Q: The target is a HIT domain-containing protein from Lactobacillaceae, and the binder is a nanobody, numbered sequentially along its chain.
Target sequence: MTTSKQTNCPFCDKPANEILLSNYLAVAFNDIHPMAPGHMLIVPRRHCQTLFDATPEEQHAMMDLLSQAKQSLDVQLHPRGYQVFSHVGQIAGQRVDHAHIHLVPVA
Starting nanobody sequence: QVQLQESGGGLVQAGGSLRLSCVASGRSISNDYMVWFRQAPGKERKFVAAIDGGRTHYAESVKGRFTISRDNAKNTVHLQMNSLKPEDTAVYYCHSEDPATNEEYWGKGTQVTVSS

Folding the sequences together gives this model.
């Protein structure tokens, strides 16, 4: 039986009160070790390893939420730009085995 | 307590139709993200359809055959399933997400079996 969450995954167990934005297949919350003020992570609700393991529907939901998060940060912080990236695989710098997109405001 | 209860499953021949209902109690779901998932034996739970305010979203495998709708007066979400295929055989689960609190709720599921 395949589950949608894993108990040793900090993103699967993110408390509801730490979730800043959500939609039908994705959630967004603050990175606990932010690279800059407002550094957010956008993740699928289902545990999958990399961005490329997410279904097309999950990827669309993540992109929708990324746009919402950017819009919220525009109002809140007025950054001059953003870095948007995902590390795919440990060799590329991925440290949590749950797909995530980094949204990092640049002042 | 918030509860979601699915109904409308059953056995149907390929090409037939079923209409699933998900009735919520304990809170209003009129503003929730409402999602149908399905799970075939030995498979991962898969997204089927979602309704998010007035917007609807469908898995590619069900587009044009399934329609999700919401009846706020009855606190109910429906999944109309037409042109059913054997590969639609699964337990169908209703899921809600409260956008104000980010709390999630799941129903117990209803079995749909499509015979060839």
């Amino acid at each position: 039986m395949t589950t949608s969450k894993q108990t040793n995954c900090p993103f699967c167990d993110k408390p509801a009160n730490e979730i800043l934005l959500s939609n039908y297949l994705a959630v967004a919350f603050n990175d606990i070790h932010p690279m800059a003020p407002g550094h957010m992570l956008i993740v699928p609700r289902r545990h999958c390893q990399t961005l490329f393991d997410a279904t097309p529907e999950e990827q669309h939901a993540m992109m929708d939420l990324l746009s919402q998060a950017k819009q919220s940060l525009d109002v809140q912080l007025h950054p001059r730009g953003y870095q948007v990236f995902s590390h795919v695989g440990q060799i590329a710098g991925q440290r949590v085995d749950h797909a995530h997109i980094h949204l990092v405001p640049v002042a | 307590q918030v509860q979601l209860q699915e109904s409308g499953g059953g056995l149907v021949q390929a090409g037939g139709s079923l209409r699933l209902s998900c009735v919520a109690s304990g809170r209003s779901i009129s503003n929730d993200y409402m999602v149908w998932f399905r799970q075939a034996p030995g498979k991962e739970r898969k997204f089927v359809a979602a309704i998010d305010g007035g917007r609807t979203h469908y898995a590619e495998s069900v587009k044009g055959r399934f329609t999700i709708s919401r009846d706020n007066a009855k606190n109910t979400v429906h999944l109309q399933m037409n042109s059913l295929k054997p590969e639609d055989t699964a337990v169908y689960y209703c899921h809600s997400e409260d956008p104000a609190t980010n709390e999630e709720y799941w129903g117990k599921g209803t079995q749909v079996t499509v015979s060839s």
Structures and binding effects alike are computed, by scoring interfaces that a model generated; none is measured.

Q: Start with Val35Arg. Val35 sits in the nanobody's first binding loop, CDR1, and packs against the target's Tyr24. Pick the right word for the variant's predicted binding: stronger, weaker or neither?

A: Weaker, by prediction, so the starting design remains the best design so far. The model doesn't settle on a placement for Arg35, so its contacts can't be read. A likely reason is that a long, charged side chain suits the spot beside Tyr24 less well than a compact, greasy one.

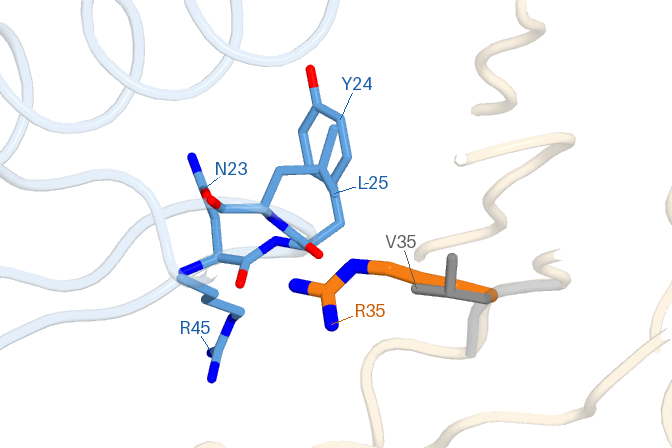
Close-up of Val35Arg laid onto the earlier design's pose, with the old side chain in gray, the new one in orange and the target's Asn23, Tyr24, Leu25 and Arg45 in blue. Throughout, dashed lines are the polar contacts of just the one model drawn; the description keeps to bonds found in a majority of the models.

Q: Ala50, in the second loop, CDR2, also packs on the target's Tyr24. How is predicted binding affected by Ala50Thr?

A: Negatively, and by a large margin in the prediction. The edit is not kept. No reliable pose comes out for Thr50, so there are no new contacts to compare. Threonine is bulkier than alanine and adds a hydroxyl, and either change may be unwelcome against Tyr24.

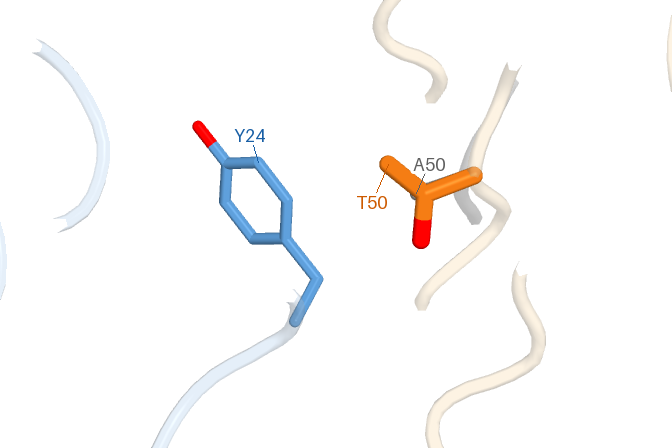
Close-up of Ala50Thr beside the target's Tyr24.

Q: His57, another CDR2 residue, lays its side chain against the target's Tyr24. Does His57Gly give this binder better predicted affinity for the target than the best design so far has?

A: No, much poorer affinity is predicted, and His57 stays. The modelled interface is too uncertain to show what surrounds Gly57. Glycine has no side chain, so the imidazole ring's packing on Tyr24 has nothing to replace it, which probably accounts for the loss.

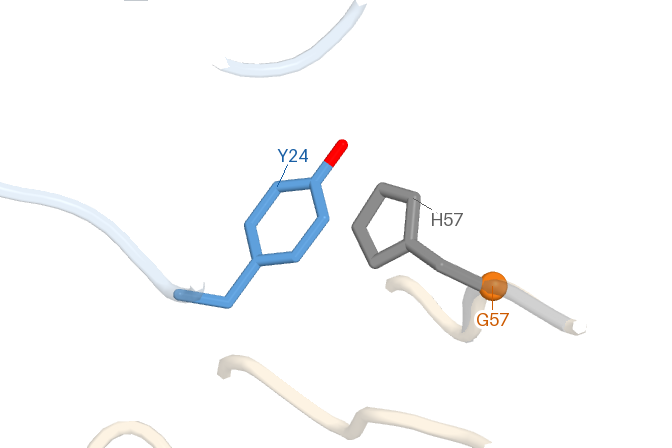
Close-up of His57Gly laid onto the earlier design's pose, with the target's Tyr24.

Q: Take the same histidine, with the same contact to the target's Tyr24, and put in a small methyl group instead. If the binder carried His57Ala, would its predicted binding to the target get stronger?

A: No, it would weaken instead, again by a large predicted margin. Here too the model is unsure of the pose, and the edit is dropped. Alanine, like glycine, lacks a ring to set against Tyr24, so the same inference covers both variants.

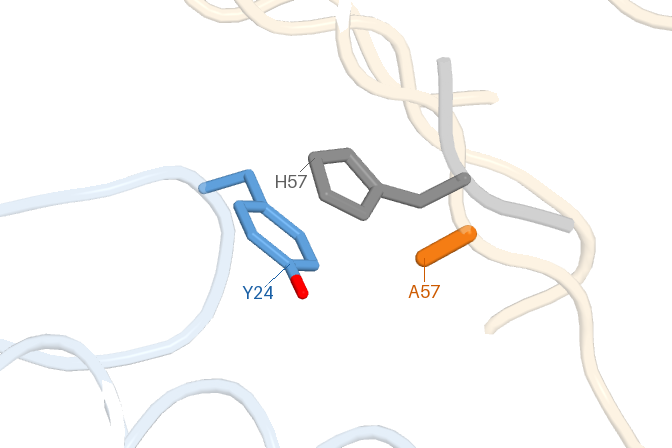
Close-up of His57Ala beside the target's Tyr24.

Q: Now two edits together in the third loop, CDR3: Glu97Ile + Asn102Arg. Glu97 packs on the target's Arg45 and forms a salt bridge with it. Asn102 packs on the target's Ala16 and Ile19, and its side chain hydrogen-bonds to Ser22 and to the backbone of Ile19. Is it correct to say that this variant outperforms the best design so far in predicted binding?

A: Correct; it is predicted to outperform it, and both edits are carried forward. Ile97 gives up the salt bridge but packs on the target's Tyr24 and Arg45. Arg102 still packs on Ala16 and Ile19, and hydrogen-bonds to the backbone of Ile19 and Leu20. Greasy contact at 97 may repay the lost charge pair, but this variant can't say which edit brings the gain.

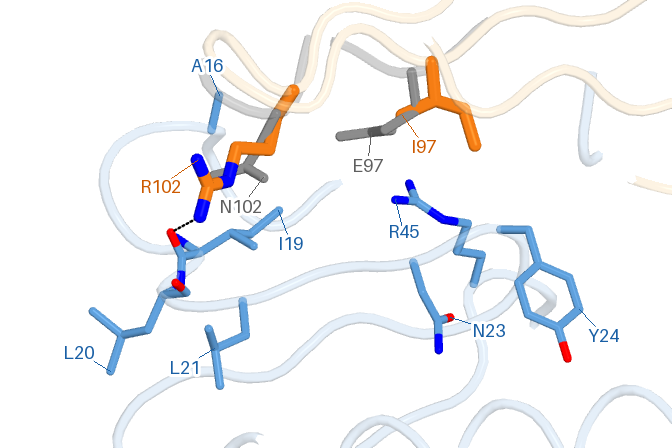
Close-up of Glu97Ile + Asn102Arg with the target's Ala16, Ile19, Leu20, Leu21, Asn23, Tyr24 and Arg45.

Q: Next comes another pair, Arg55Tyr + Tyr58His, in CDR2. In the best design so far, Arg55 holds no lasting contact with the target, and Tyr58 only grazes the target's Glu57. Pick the right word for the variant's predicted binding: stronger, weaker or neither?

A: Weaker, according to the prediction, so neither edit is kept. Tyr55 finds no stable partner either, and His58 merely brushes Glu57 as the tyrosine did. The contacts therefore don't explain the drop, and the two edits can't be told apart.

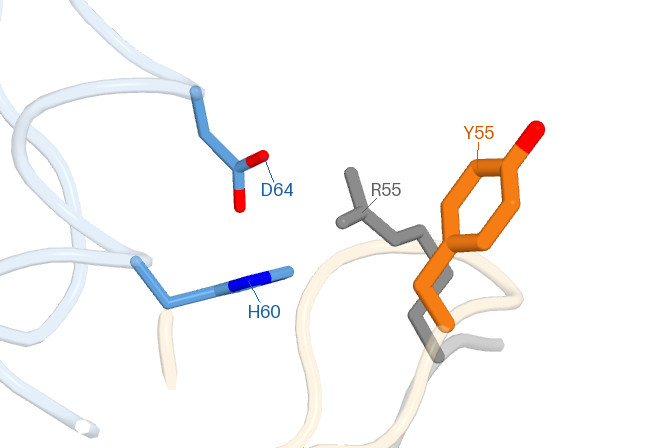
Close-up of Arg55Tyr with the target's His60 and Asp64.

Q: Back in CDR3, Arg102 packs on the target's Ala16 and Ile19 and hydrogen-bonds to the backbone of Ile19 and Leu20. How is predicted binding affected by Arg102Gly?

A: Positively, in the prediction, and Gly102 is carried forward. Yet it has only a marginal contact with Ala16, so the contact list alone would suggest the opposite. Perhaps the long, charged arginine carries a cost here that its contacts don't reveal.

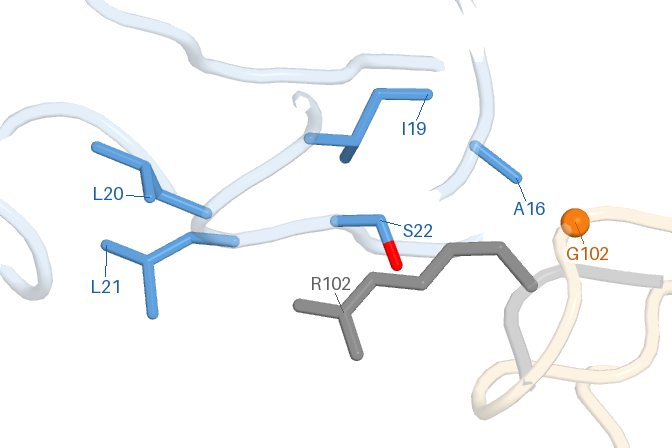
Close-up of Arg102Gly with the target's Ala16, Ile19, Leu20, Leu21 and Ser22.

Q: Tyr33, in CDR1, packs on the target's Ser22, Asn23 and Tyr24, and hydrogen-bonds to Ser22 through both its side chain and its backbone. Does Tyr33Val give better predicted affinity than the best design so far has?

A: No, about equal affinity is predicted, and Tyr33 stays. Val33 keeps only the packing on Tyr24. The contacts don't show why losing the rest costs so little, though it hints that the tyrosine's hydrogen bonds add little overall.

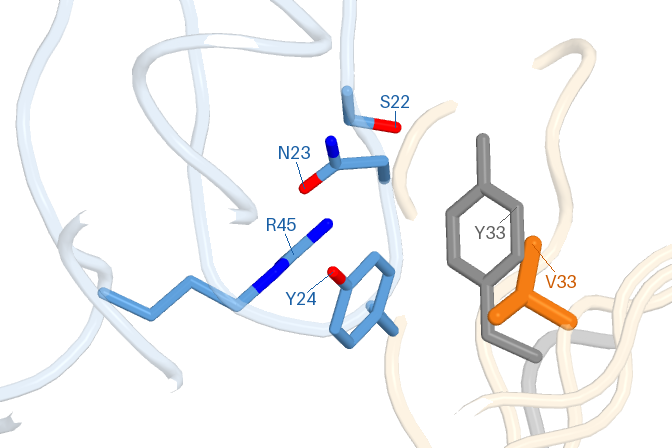
Close-up of Tyr33Val with the target's Ser22, Asn23, Tyr24 and Arg45.

Q: Ile97, in CDR3, now packs on the target's Arg45. If the binder carried Ile97Trp, would its predicted binding get stronger?

A: No, binding is expected to stay about the same, and Ile97 is retained. Trp97 reaches further, packing on the target's Ser22, Val27 and Arg45. Nearby, the binder's His95 packs on the target's Thr3, and Glu104 gains a hydrogen bond to Thr3 but loses its salt bridge with Lys5. Those gains and losses may roughly cancel.

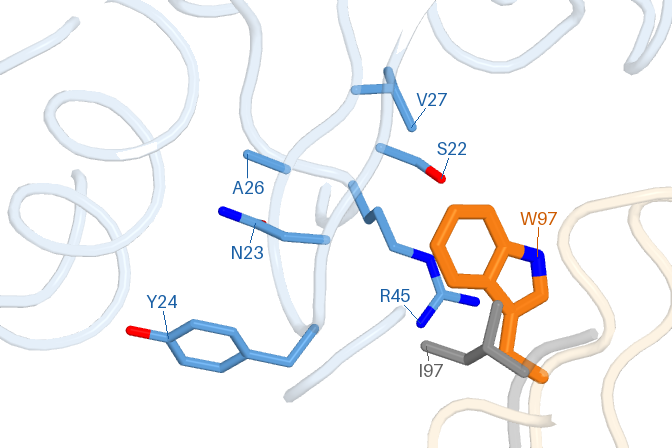
Close-up of Ile97Trp with the target's Ser22, Asn23, Tyr24, Ala26, Val27 and Arg45.

Q: Tyr58, in CDR2, makes only a slight contact with the target's Glu57. Is it correct to say that the Tyr58Leu variant outperforms the best design so far in predicted binding?

A: Incorrect; predicted performance is on par, and the edit is not adopted. Leu58 has no lasting contact with the target, and elsewhere the binder's Tyr93 stops packing on the target's Met1. A side chain that touches so little probably has little to lose.

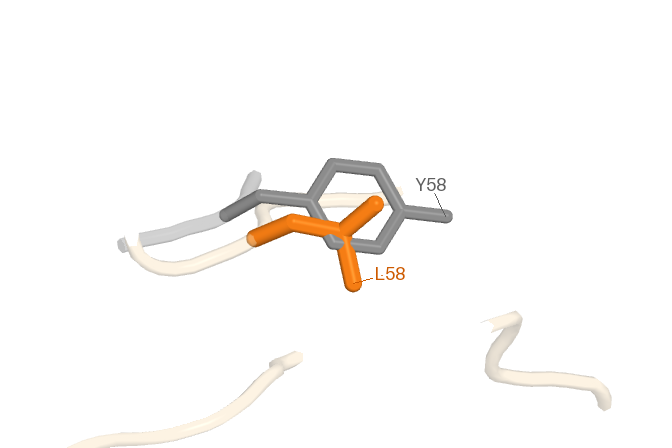
Close-up of Tyr58Leu, with no target residue near enough to be drawn.

Q: Gly102, in CDR3, has just a faint contact with the target's Ala16. Pick the right word for the Gly102Ser variant's predicted binding: stronger, weaker or neither?

A: Neither; the prediction puts the two about equal, and Gly102 stays. Ser102 comes near the target's Ala16, Ile19 and Arg45 without a firm hold on any of them. Its small hydroxyl side chain may simply offer too little to matter.

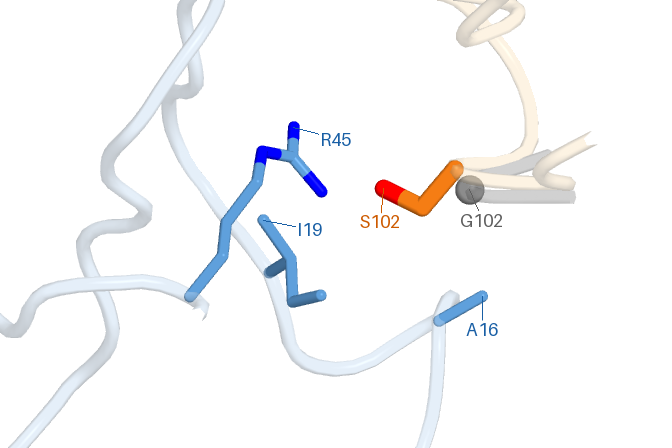
Close-up of Gly102Ser with the target's Ala16, Ile19 and Arg45.

Q: Glu104, also in CDR3, forms salt bridges with the target's Lys5 and Arg45. How is predicted binding affected by Glu104Asn?

A: Negatively, with a large predicted loss, so Glu104 is kept. The model gives no dependable placement for Asn104. Asparagine is polar but uncharged, so it can't form a salt bridge with either basic residue, and that is the likeliest reason.

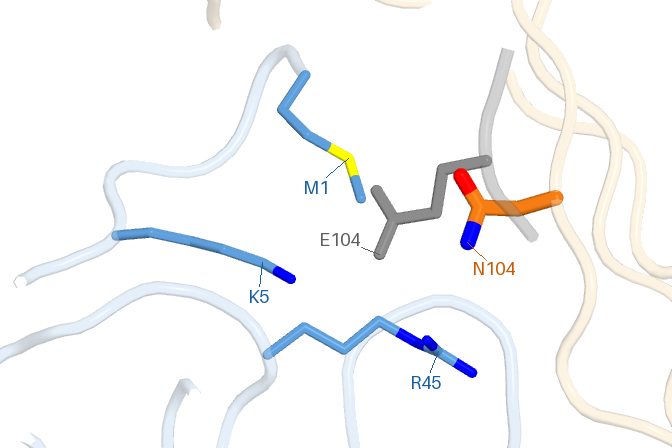
Close-up of Glu104Asn with the target's Met1, Lys5 and Arg45.

Q: Return to Ala50 in CDR2, which packs on the target's Tyr24. Does Ala50Leu give better predicted affinity than the best design so far has?

A: No, much poorer affinity is predicted, and Ala50 stays. Leu50's contacts can't be read, because its pose is unsettled. Leucine is greasy where threonine is polar, yet both are larger than alanine and both are predicted to do badly, which points to limited room beside Tyr24.

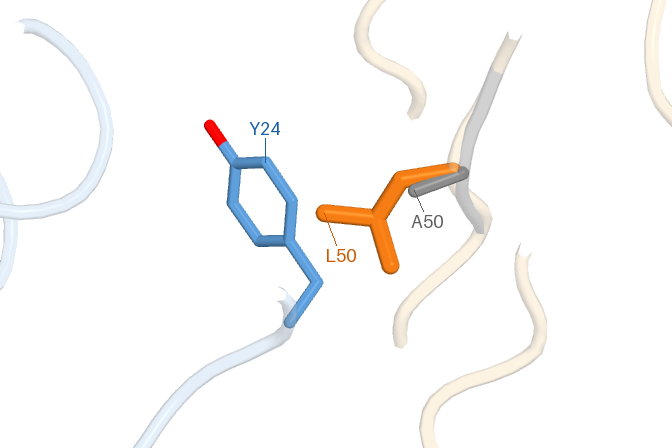
Close-up of Ala50Leu laid onto the earlier design's pose, with the target's Tyr24.

Q: Tyr33, in CDR1, still packs on the target's Ser22, Asn23 and Tyr24 and hydrogen-bonds to Ser22. If the binder carried Tyr33Trp, would its predicted binding get stronger?

A: No, it is expected to weaken instead, and the edit is dropped. Trp33 packs on the same three residues but loses the hydrogen bonds to Ser22. The binder's Ala59 also loses its packing on the target's Glu57, and Glu104 its salt bridge with Lys5. Since valine loses those hydrogen bonds at no predicted cost, tryptophan's bulk is the likelier problem.

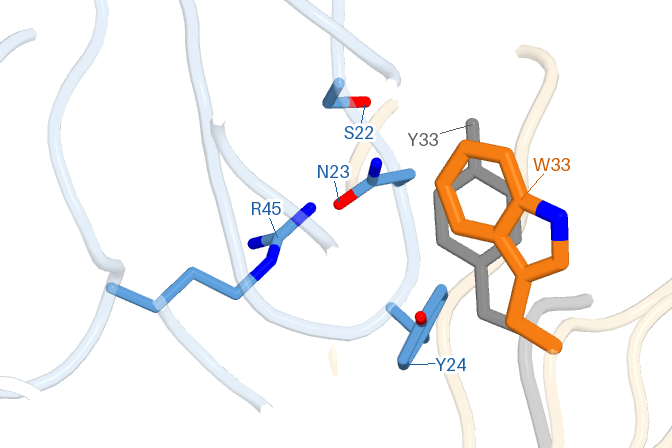
Close-up of Tyr33Trp with the target's Ser22, Asn23, Tyr24 and Arg45.

Q: His57, in CDR2, both packs on the target's Tyr24 and hydrogen-bonds to it. Is it correct to say that the His57Leu variant outperforms the best design so far in predicted binding?

A: Incorrect; it is predicted to underperform badly, and His57 stays. Leu57 has no trustworthy pose. Leucine has bulk but neither an aromatic ring nor a hydrogen-bonding group. Glycine and alanine lack both too, so either feature, or the two together, may be what Tyr24 needs.

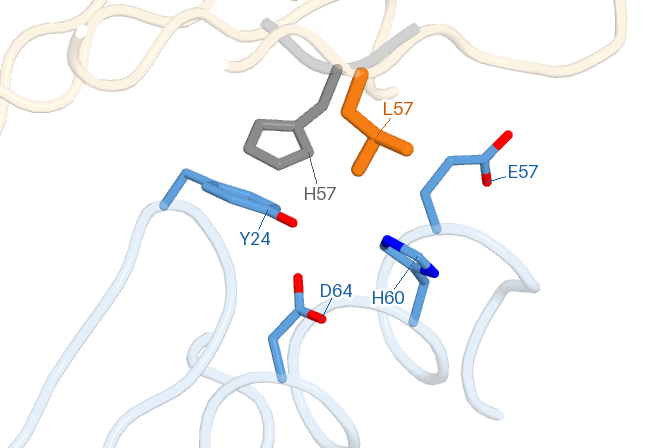
Close-up of His57Leu with the target's Tyr24, Glu57, His60 and Asp64.

Q: Consider Tyr33Ala + Asp52Met, one edit in CDR1 and one in CDR2. Tyr33 has the packing and hydrogen bonds already described, while Asp52 lies close to the target's Asn23 and Tyr24 with little real contact. Pick the right word for the variant's predicted binding: stronger, weaker or neither?

A: Weaker, in the prediction, and neither edit is kept. Ala33 packs only on Tyr24, Met52 packs on Asn23, and the binder's Tyr93 loses its packing on the target's Met1. Lost contact at 33 may contribute, but the pair can't be separated.

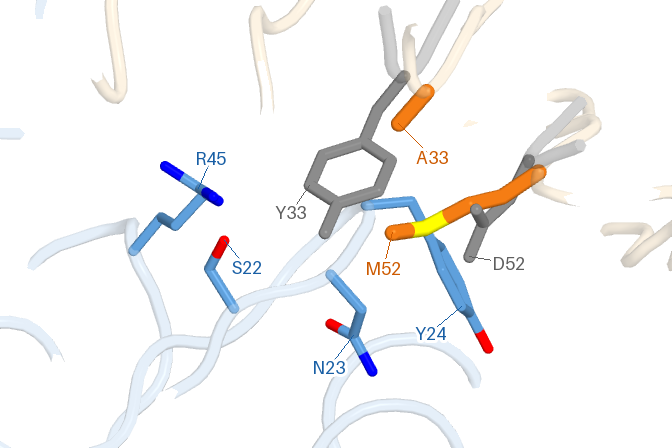
Close-up of Tyr33Ala + Asp52Met with the target's Ser22, Asn23, Tyr24 and Arg45.

Q: Tyr33 once more, with its packing on the target's Ser22, Asn23 and Tyr24 and its hydrogen bonds to Ser22. How is predicted binding affected by Tyr33His?

A: Positively, by prediction, and His33 is carried forward. It keeps all of the tyrosine's contacts. Around it, the binder's Val35 packs on Tyr24, and Asp52 packs there too and hydrogen-bonds to that residue's backbone, while Ala59 loses its packing on Glu57. A smaller ring that is still polar and aromatic may let these neighbours sit closer.

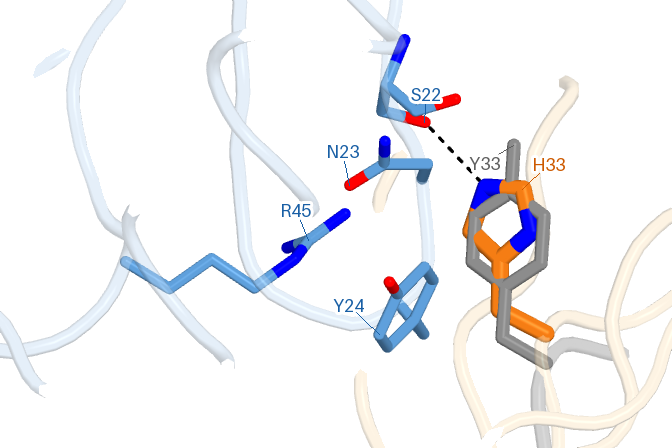
Close-up of Tyr33His with the target's Ser22, Asn23, Tyr24 and Arg45.

Q: Gly102, in CDR3, still has only its faint contact with the target's Ala16. Does Gly102Asn give better predicted affinity than the best design so far has?

A: Yes, better affinity is predicted, and Asn102 is carried forward, restoring the starting residue. It packs on the target's Ala16 and Ile19 and hydrogen-bonds to Ser22 and to the backbone of Ala16 and Ile19. His33 loses its packing on Tyr24. A compact side chain that can both donate and accept hydrogen bonds seems to suit this polar patch.

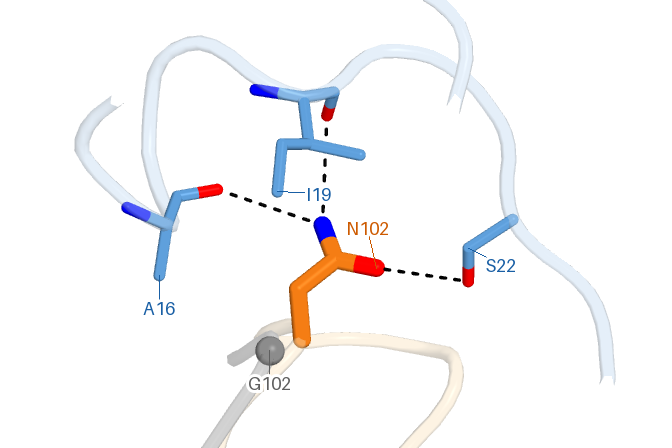
Close-up of Gly102Asn with the target's Ala16, Ile19 and Ser22.

Q: Which design is the overall best, and how does it differ from the start?

A: The last variant is. It differs from the start only by Tyr33His + Glu97Ile, and its predicted binding is much stronger.
Final nanobody sequence: QVQLQESGGGLVQAGGSLRLSCVASGRSISNDHMVWFRQAPGKERKFVAAIDGGRTHYAESVKGRFTISRDNAKNTVHLQMNSLKPEDTAVYYCHSIDPATNEEYWGKGTQVTVSS

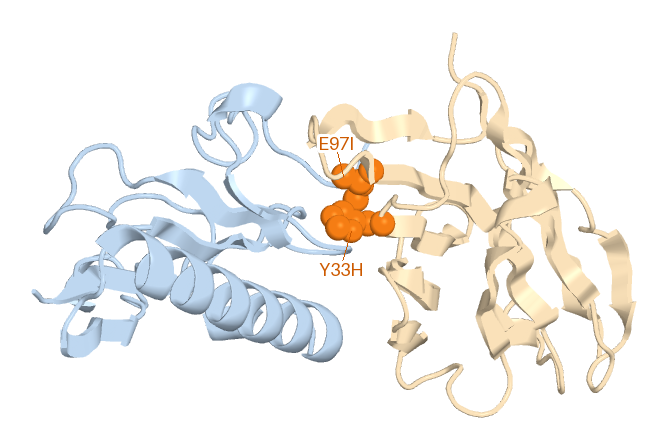
The whole final complex, with the target in pale blue, the binder in pale orange and the side chains that differ from the start as orange spheres.

Q: What, then, does this target want from a binder?

A: The predictions favor a close fit around the target's Tyr24. Position 50 should stay small, as alanine, since threonine and leucine both fare far worse. Position 57 favors histidine; glycine, alanine and leucine all fail to replace it. Position 35 favors valine over a long, charged arginine.

At 33, histidine is favored for packing and hydrogen bonding near Ser22. Valine matches tyrosine, while bulky tryptophan is best avoided. Alanine was tried only alongside Asp52Met, so its own effect is unknown.

Towards the target's basic Arg45, position 104 favors glutamate's negative charge, and neutral asparagine is a poor substitute. Position 97 appears to favor a greasy side chain: isoleucine and tryptophan come out level. Isoleucine's advantage over glutamate is less certain, because it entered together with Asn102Arg.

Position 102 favors asparagine, which reaches Ala16, Ile19 and Ser22; glycine and serine do less, and arginine less still. Position 58 tolerates leucine, so it seems to matter little, although the unexplained loss with Arg55Tyr + Tyr58His advises care there. Whether any of these designs really binds remains unknown.